# Substitutions in a minibinder against an Algoriphagus helix-turn-helix protein

The target was a helix-turn-helix protein from Algoriphagus.

Target sequence: MNRDIFVKIGKIESALHWVEKSQLIDFAHEVNVLFLEEKILFRILEANSFELTVRITQGKPENLPTKSTKELSLVAKNLFGKYFPYHQIQTRAIPYREIPAKEIRPVTIKTRLKEQGISLNQIARETGIPRAQIYDWVQGVEPLNAVTRAMFYYMLK

Starting binder sequence: SEEEKEEKKPIFRHMRMIIKKVKNTEELEEAILIILELVEEEGIGISEEEVIDFLISTFKEFEKKEEEEE

Co-folded model of the target and the binder:
């Protein structure tokens, strides 16, 4: 069986041996459905013979409302309780939140630089990006990709 | 291919700059979620595993450098 079918559960390797072999495909399928429909991801934080601690996070669902902390915890407990019936399931749920980095635009960068007294040369030195490239982004001449917008968000927050 | 690697190189550099501002594992996990959402939105063709592995290894690299510098 391809271990990559559990990509949506970080650190699952330490716990898979507790899942019955006949259930592995069903377990992977339910996990994949939760990601495809609701953008829910899991990560094993701690595992031993009696207790499993699972982090649940949610991205932005395309067609469904987001879930609260309590709702996400219930999802994790139902899923992991089914496939780990002899474990106590502890959960840490992180609900979807807006991503402020998506709101970064050329004018946002220009404004924040003025507010903080930061020059384009300072950004160039810190990042190793040519000043001319930074200028083109700030002036709106060159499109900003989403990861670059996040970079400026973290640098100028 | 080498062309694909060159196209992805600036994105990894920008992710590295993000992680440089991350101070602890809670912020790292938040940054991972944000970056995964942004990479998916852009359709960049970097897998989730590749992004997560890079971000975690970069964070550990910076942690090690801080310990050595004190």
């Amino acid at each position: 069986m391809n271990r990559d079918i559990f990509v949506k559960i970080g650190k699952i390797e330490s716990a898979l041996h507790w899942v019955e072999k006949s259930q592995l495909i069903d377990f992977a399928h339910e996990v994949n459905v939760l990601f495809l429909e609701e953008k829910i991801l899991f990560r094993i934080l701690e595992a031993n013979s009696f207790e499993l601690t699972v982090r649940i996070t949610q991205g932005k669902p395309e067609n469904l409302p987001t879930k609260s902390t309590k709702e996400l915890s219930l999802v994790a407990k139902n899923l992991f309780g089914k496939y780990f019936p002899y474990h106590q399931i502890q959960t840490r749920a992180i609900p979807y939140r807006e991503i402020p980095a998506k709101e970064i635009r050329p004018v946002t960068i220009k404004t924040r630089l003025k507010e903080q007294g930061i020059s384009l040369n300072q950004i160039a030195r810190e990042t190793g990006i040519p000043r001319a490239q930074i200028y083109d982004w700030v002036q709106g001449v060159e499109p900003l990709n989403a990861v670059t917008r996040a970079m400026f968000y973290y640098m100028l927050k | 291919s080498e062309e694909e690697k060159e196209e992805k190189k600036p994105i990894f550099r920008h992710m590295r700059m993000i992680i440089k501002k991350v101070k602890n594992t809670e912020e790292l996990e938040e940054a991972i979620l944000i970056i995964l959402e942004l990479v998916e939105e852009e359709g960049i063709g970097i897998s989730e595993e590749e992004v997560i592995d890079f971000l975690i290894s970069t964070f550990k690299e910076f942690e090690k450098k801080e310990e050595e510098e004190e």

All structures and effects described here were computed, and none was measured experimentally.

## 1. I35F

I35F was predicted to bind worse than the starting design. The binder's Ile35, in helix 3, had no steady contact with the target, and the phenylalanine variant could not be placed confidently. The larger ring may have disturbed the binder's own packing, but the contacts did not explain the result.

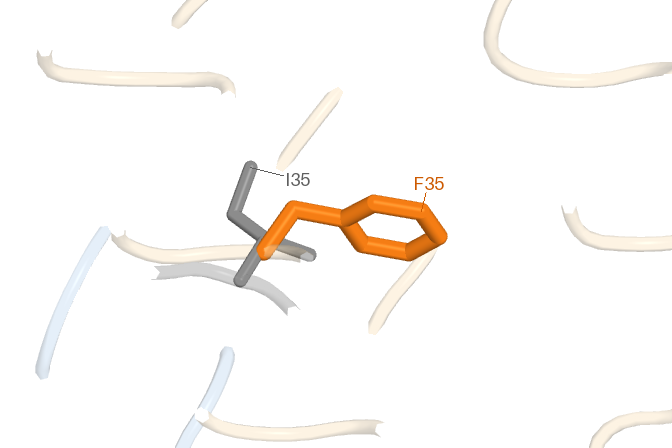
I35F is overlaid on the earlier pose, old side chain gray and new orange, with no target residue (otherwise blue) near enough to draw. Only one of the repeated predictions is pictured each time, with dashes for its possible hydrogen bonds; a bond that most other predictions lack is treated as absent in the text.

## 2. L38P+E42D+E48F

Predicted affinity fell sharply with L38P+E42D+E48F. In binder helix 3, Leu38 had rested against target Lys102 and Ala146, and Glu42 had hydrogen-bonded to the Ala146 backbone. Glu48, in helix 4, had no regular partner. No reliable pose emerged for the variant. A helix-breaking proline was a plausible cause, though it was not tested alone.

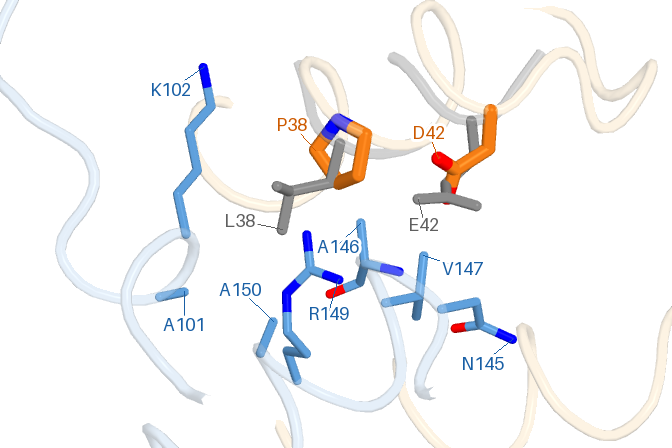
L38P and E42D are overlaid on the earlier pose near target Lys102, Asn145, Ala146 and Val147.

## 3. E3K+H14Q+E42D

E3K+H14Q+E42D was predicted to improve binding and became the current lead. In binder helix 2, Gln14 gave up histidine's packing against target Ile129 and Trp137, but kept the hydrogen bond to Thr148 and also bonded to its backbone. The shorter binder Asp42 hydrogen-bonded to the backbone of target Val147 as well as Ala146, in keeping with aspartate's ability to cap exposed amides at the start of a helix. Binder position 3 stayed out of contact. Positions 14 and 42 were thus the likelier contributors, but neither was isolated.

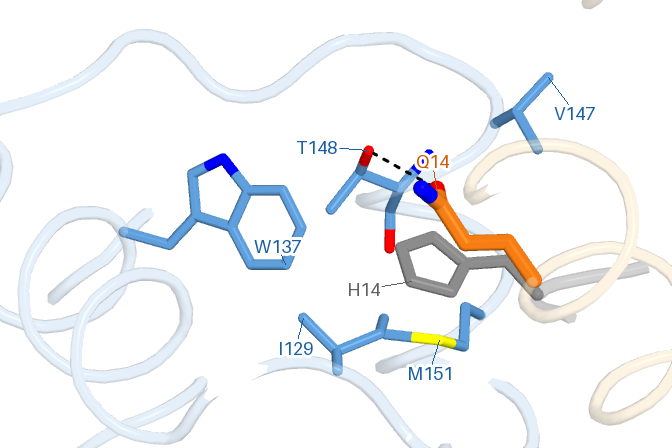
H14Q is shown in the new pose with target Ile129, Trp137, Thr148 and Met151.

## 4. R13V+K21L

The modelled interaction got much weaker with R13V+K21L. In the current lead's helix 2, Arg13 hydrogen-bonded to the backbone of target Gly128, and Lys21 lay against target Tyr154. Both long, charged side chains became shorter hydrophobic ones. Without a trustworthy pose for the variant, the loss could not be traced to either.

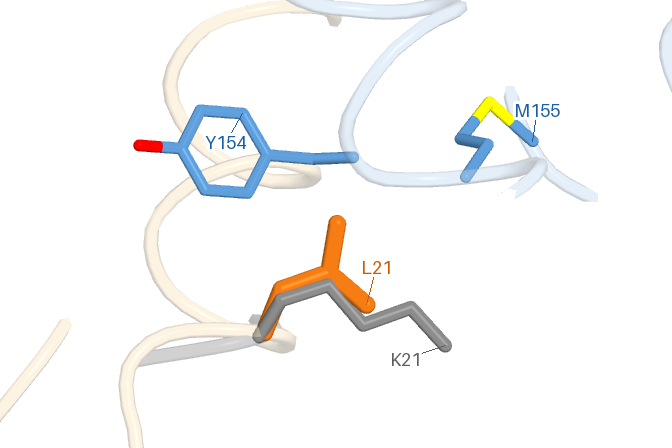
K21L is overlaid on the earlier pose beside target Tyr154 and Met155.

## 5. E41D

E41D was expected to reduce affinity. Glu41, in binder helix 3, had formed a salt bridge with target Lys102, whereas the variant's placement was uncertain. Aspartate keeps the charge, so its shorter reach or lower helix propensity may have been responsible.

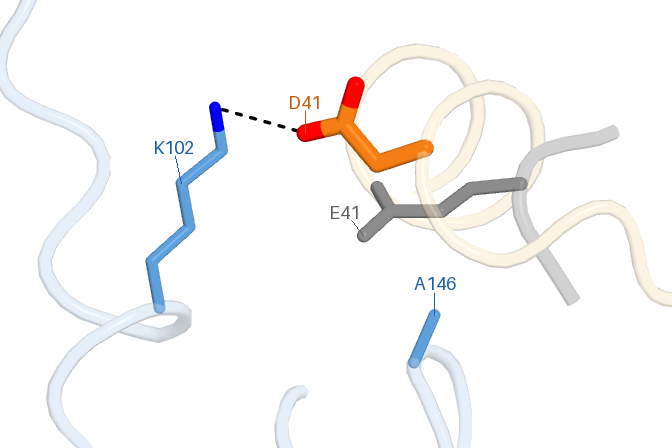
E41D is shown with target Lys102 and Ala146.

## 6. E48Q

E48Q was predicted to bind far better and was carried forward. Glu48, in binder helix 4, had been paired with target Arg55. The pose shifted, leaving the neutral Gln48 just brushing target Phe35 and Lys39. Meanwhile, target Arg43 gained a hydrogen bond from binder Thr25 and a salt bridge from binder Glu29, and binder Lys21 reached target Met155. Removing the charge may have freed the binder to settle into a better overall fit.

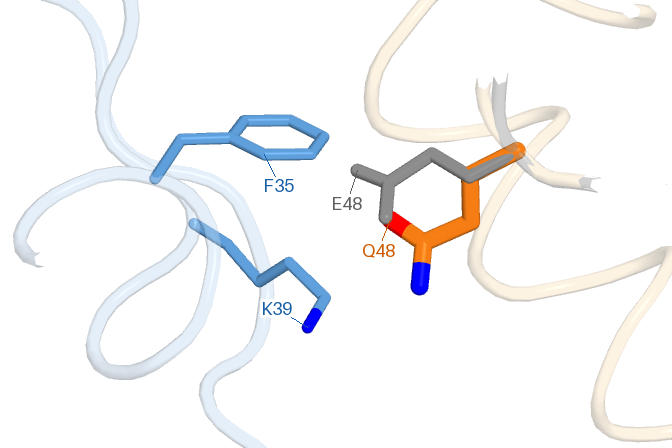
E48Q is shown in the new pose near target Phe35 and Lys39.

## 7. R13I+L38A

Predicted affinity rose with R13I+L38A, which became the current lead. Binder position 13 traded its hydrogen bond to target Gly128 for hydrophobic contact with Ile129. Binder Ala38 lost leucine's contact with target Ile99 but still fitted against Ala146 and Val147, and binder Ile34 gained packing against target Tyr154. Nonpolar contact at 13 or reduced bulk at 38 could each have helped.

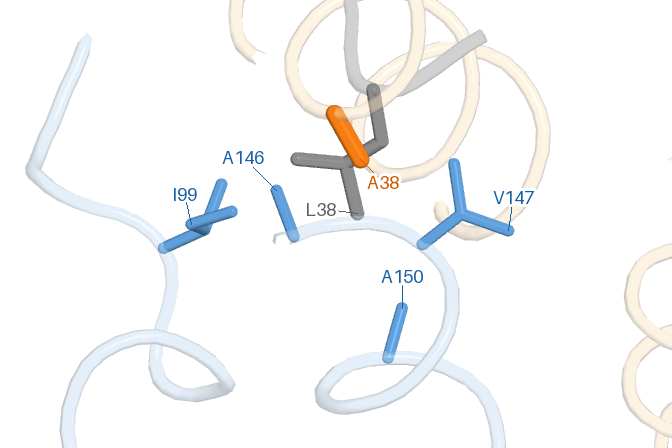
L38A is shown with target Ile99, Ala146, Val147 and Ala150.

## 8. Q14A+L33P

Q14A+L33P was predicted to impair binding severely. Binder Ala14 still touched target Val147 and Met151, but its methyl group could not hydrogen-bond to Thr148. In binder helix 3, Leu33 had nestled against target Lys39, Leu41 and Gly59. Proline lost that packing and may also have distorted the helix. Either substitution could have been costly.

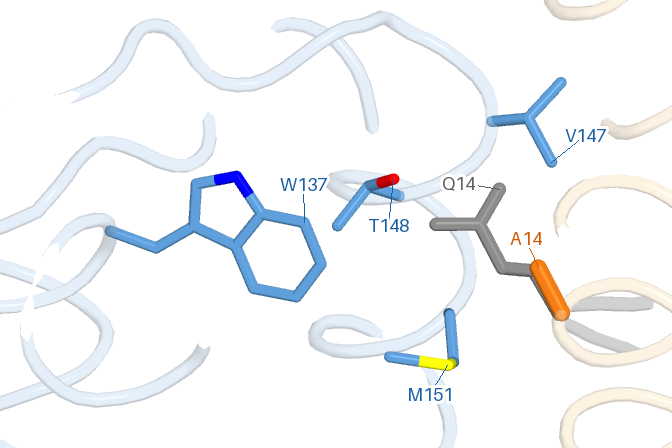
Q14A is shown with target Trp137, Val147, Thr148 and Met151.

## 9. E26R+E29F

With E26R+E29F, the design was predicted to bind far worse. Early in binder helix 3, Glu26 and Glu29 had formed salt bridges with Arg55 and Arg43, respectively, on the target's strands. Neither replacement held a contact, the pose moved, and binder Leu33 lost its packing. This basic patch probably suited acids better than another arginine and an aromatic ring.

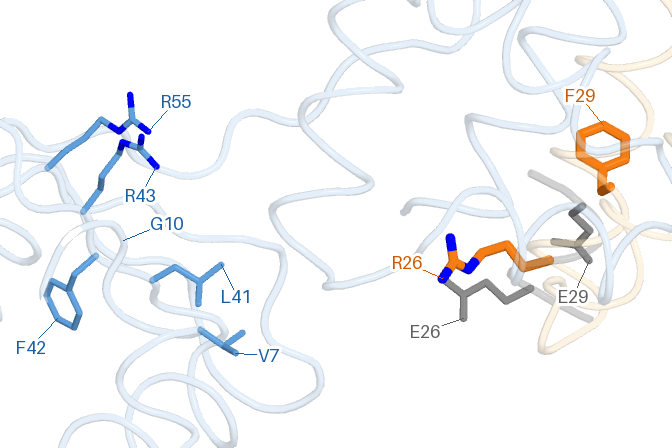
E26R and E29F are shown near target Leu41, Arg43 and Arg55.

## 10. L33K

L33K weakened the modelled interaction. Binder Lys33 kept none of leucine's contacts with target Lys39, Leu41 and Gly59. As the binder shifted, its Glu29 also separated from target Leu41 and Arg43. This single substitution suggested that the site preferred a hydrophobic side chain to a positive charge.

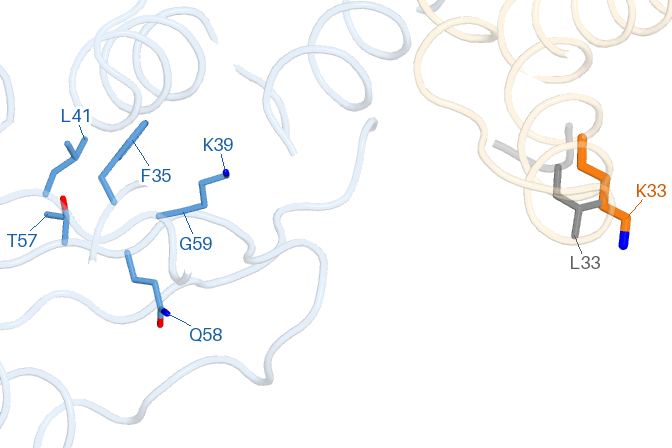
L33K is shown with target Phe35, Lys39, Leu41 and Gly59.

## 11. I18A+L33P+E37D

I18A+L33P+E37D was expected to reduce affinity greatly. In binder helix 2, Ala18 retained contact with target Tyr154 but no longer reached Ala150 or Met151. Binder Pro33 left leucine's site for the target stretch from Ile94 to Arg97. Binder Asp37 kept the hydrogen bond to target Tyr96 but lost contact with Lys60. Reduced hydrophobic packing and helix strain were both plausible causes.

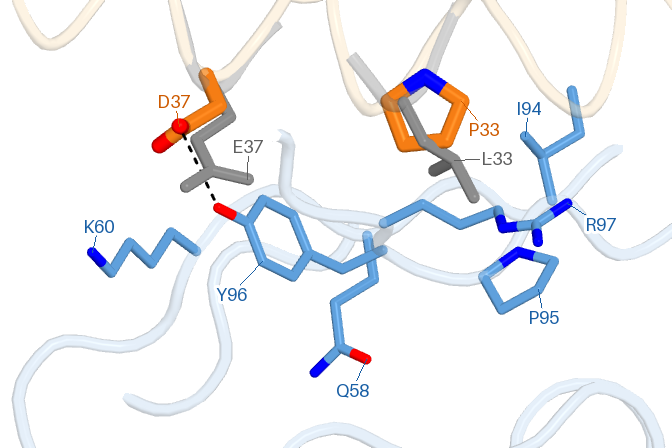
L33P and E37D are shown in the new pose with target Lys60 and Ile94 through Arg97.

## 12. I13R+L33E

Predicted affinity dropped steeply with I13R+L33E. The restored binder Arg13 bonded to the backbone of target Gly128 again, in place of packing against Ile129. Binder Glu33 found no stable partner, and the shifted pose broke the salt bridge between binder Glu29 and target Arg43. The resemblance to L33K suggested that neither charge suited position 33, although the reversal at 13 may have added to the loss.

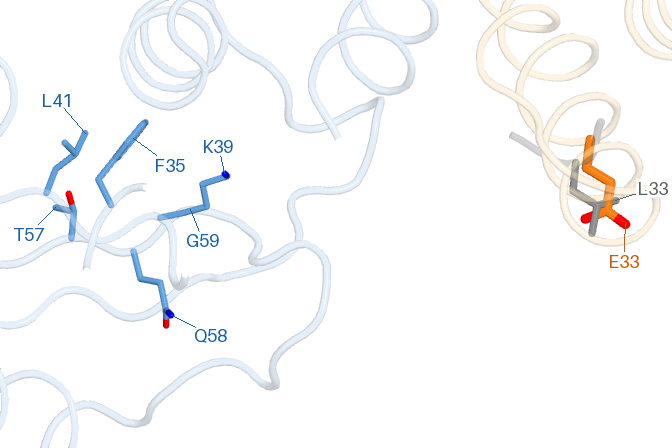
L33E is shown with target Phe35, Lys39, Leu41 and Gly59.

## 13. A31M

A31M was predicted to impair binding. In binder helix 3, Ala31 had only grazed target Tyr154, whereas the longer methionine packed against the ring. Elsewhere, binder Asp42 gained a hydrogen bond to target Asn145, while binder Ile56 parted from target Val7. These mixed changes did not clearly explain the outcome.

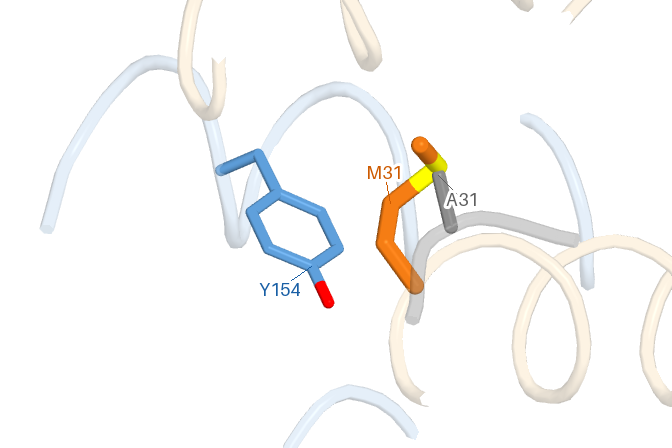
A31M is shown beside target Tyr154.

## 14. E29P+I34V+E40P

The modelled interaction became far weaker with E29P+I34V+E40P, all in binder helix 3. Pro29 touched target Thr57 instead of Leu41 and Arg43, and the smaller Val34 kept target Ile99 but lost Tyr154. Pro40 removed a close approach of like charges with target Glu62. Any relief from that was presumably outweighed by the lost contacts or by placing two prolines in one helix.

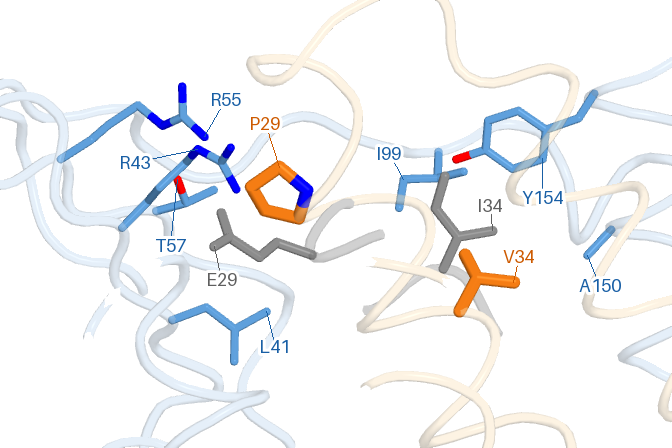
E29P and I34V are shown with target Leu41, Arg43, Thr57, Ile99 and Tyr154.

## 15. Q14L+D42Y

Q14L+D42Y was predicted to bind much worse. Like alanine before it, binder Leu14 touched target Val147 and Met151 without bonding to Thr148. Binder Tyr42 hydrogen-bonded to target Asn145 but gave up aspartate's bonds to the Ala146 and Val147 backbone. Precise polar contacts seemed to matter here, though the two effects could not be separated.

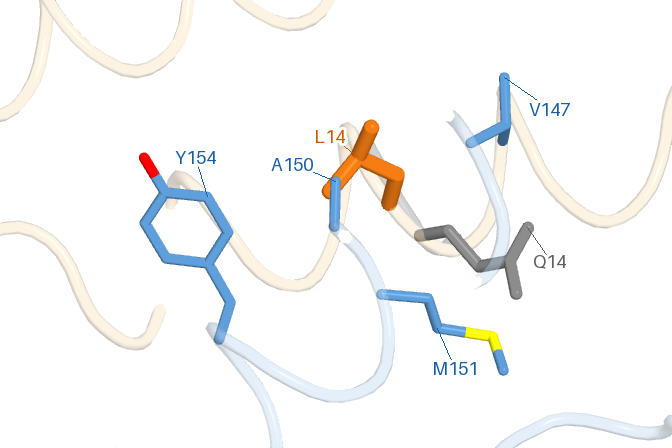
Q14L is shown in the new pose with target Val147, Ala150, Met151 and Tyr154.

## 16. I18V+L33S+E40K

A large fall in predicted affinity followed I18V+L33S+E40K. Binder Val18 lost target Ala150 and Met151, as alanine had. In a shifted pose, binder Ser33 hydrogen-bonded to the backbone of target Pro95 and Arg97, away from leucine's site. Binder Lys40 formed no salt bridge with target Glu62 despite the reversed charge. The new polar contacts apparently did not make up for the lost packing.

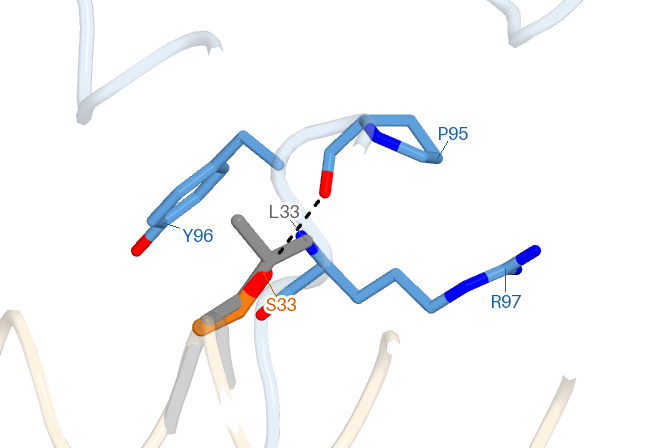
L33S is shown in the new pose with target Pro95, Tyr96 and Arg97.

## 17. E29S+E49I

E29S+E49I was expected to reduce affinity substantially. Binder Ser29 still touched target Leu41 and bonded to the Val7 backbone, but could not form a salt bridge with Arg43. In binder helix 4, Ile49 lost glutamate's faint contact with target Leu36. Losing the acid at 29 may have mattered, but binder Glu26 took over the pairing with Arg43, so the contacts offered only a partial explanation.

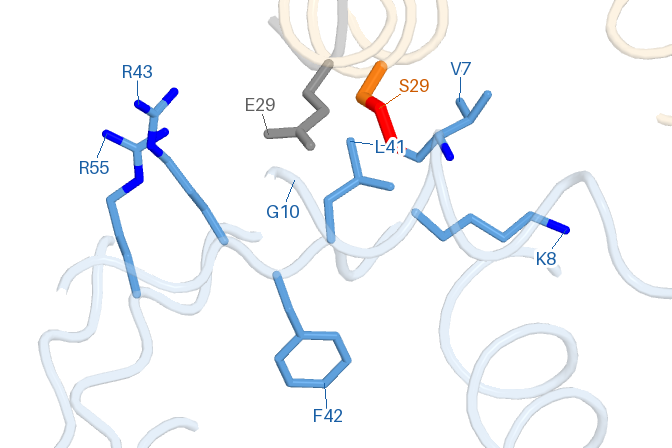
E29S is shown with target Val7, Leu41, Arg43 and Arg55.

## The best design and what the predictions favor

Variant 7 was the best overall. It carried E3K+R13I+H14Q+L38A+E42D+E48Q and was predicted to bind far better than the starting design.

Final binder sequence: SEKEKEEKKPIFIQMRMIIKKVKNTEELEEAILIILEAVEEDGIGISQEEVIDFLISTFKEFEKKEEEEE

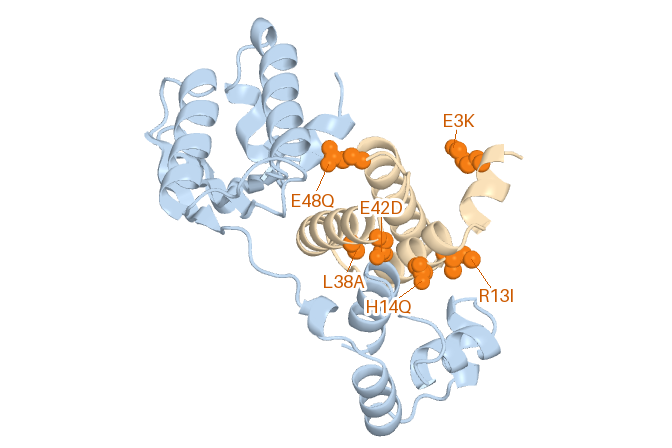
The final complex shows the target in pale blue and the binder in pale orange, with side chains changed from the start as orange spheres.

Around target Asn145 to Met155, the predictions favor hydrogen-bonding groups surrounded by hydrophobic packing. Binder Gln14 suits target Thr148, and binder Asp42 suits the Ala146 and Val147 backbone. The binder's Ile13, Met17, Ile18, Ile34 and small Ala38 supply packing on and beside this helix. Most of these preferences are inferred from combined substitutions, and Met17 was never varied.

Near the target's strands, the predictions favor hydrophobic Leu33 against target Leu41, with acids at binder positions 26 and 29 facing target Arg55 and Arg43. Single substitutions also support neutral glutamine over glutamate at binder position 48, glutamate over aspartate at 41, alanine over methionine at 31, and isoleucine over phenylalanine at 35.

The same predictions argue against prolines in binder helix 3, charged or small polar residues at 33, smaller side chains at 18, and substitutions that remove the hydrogen bonds made by Gln14 and Asp42.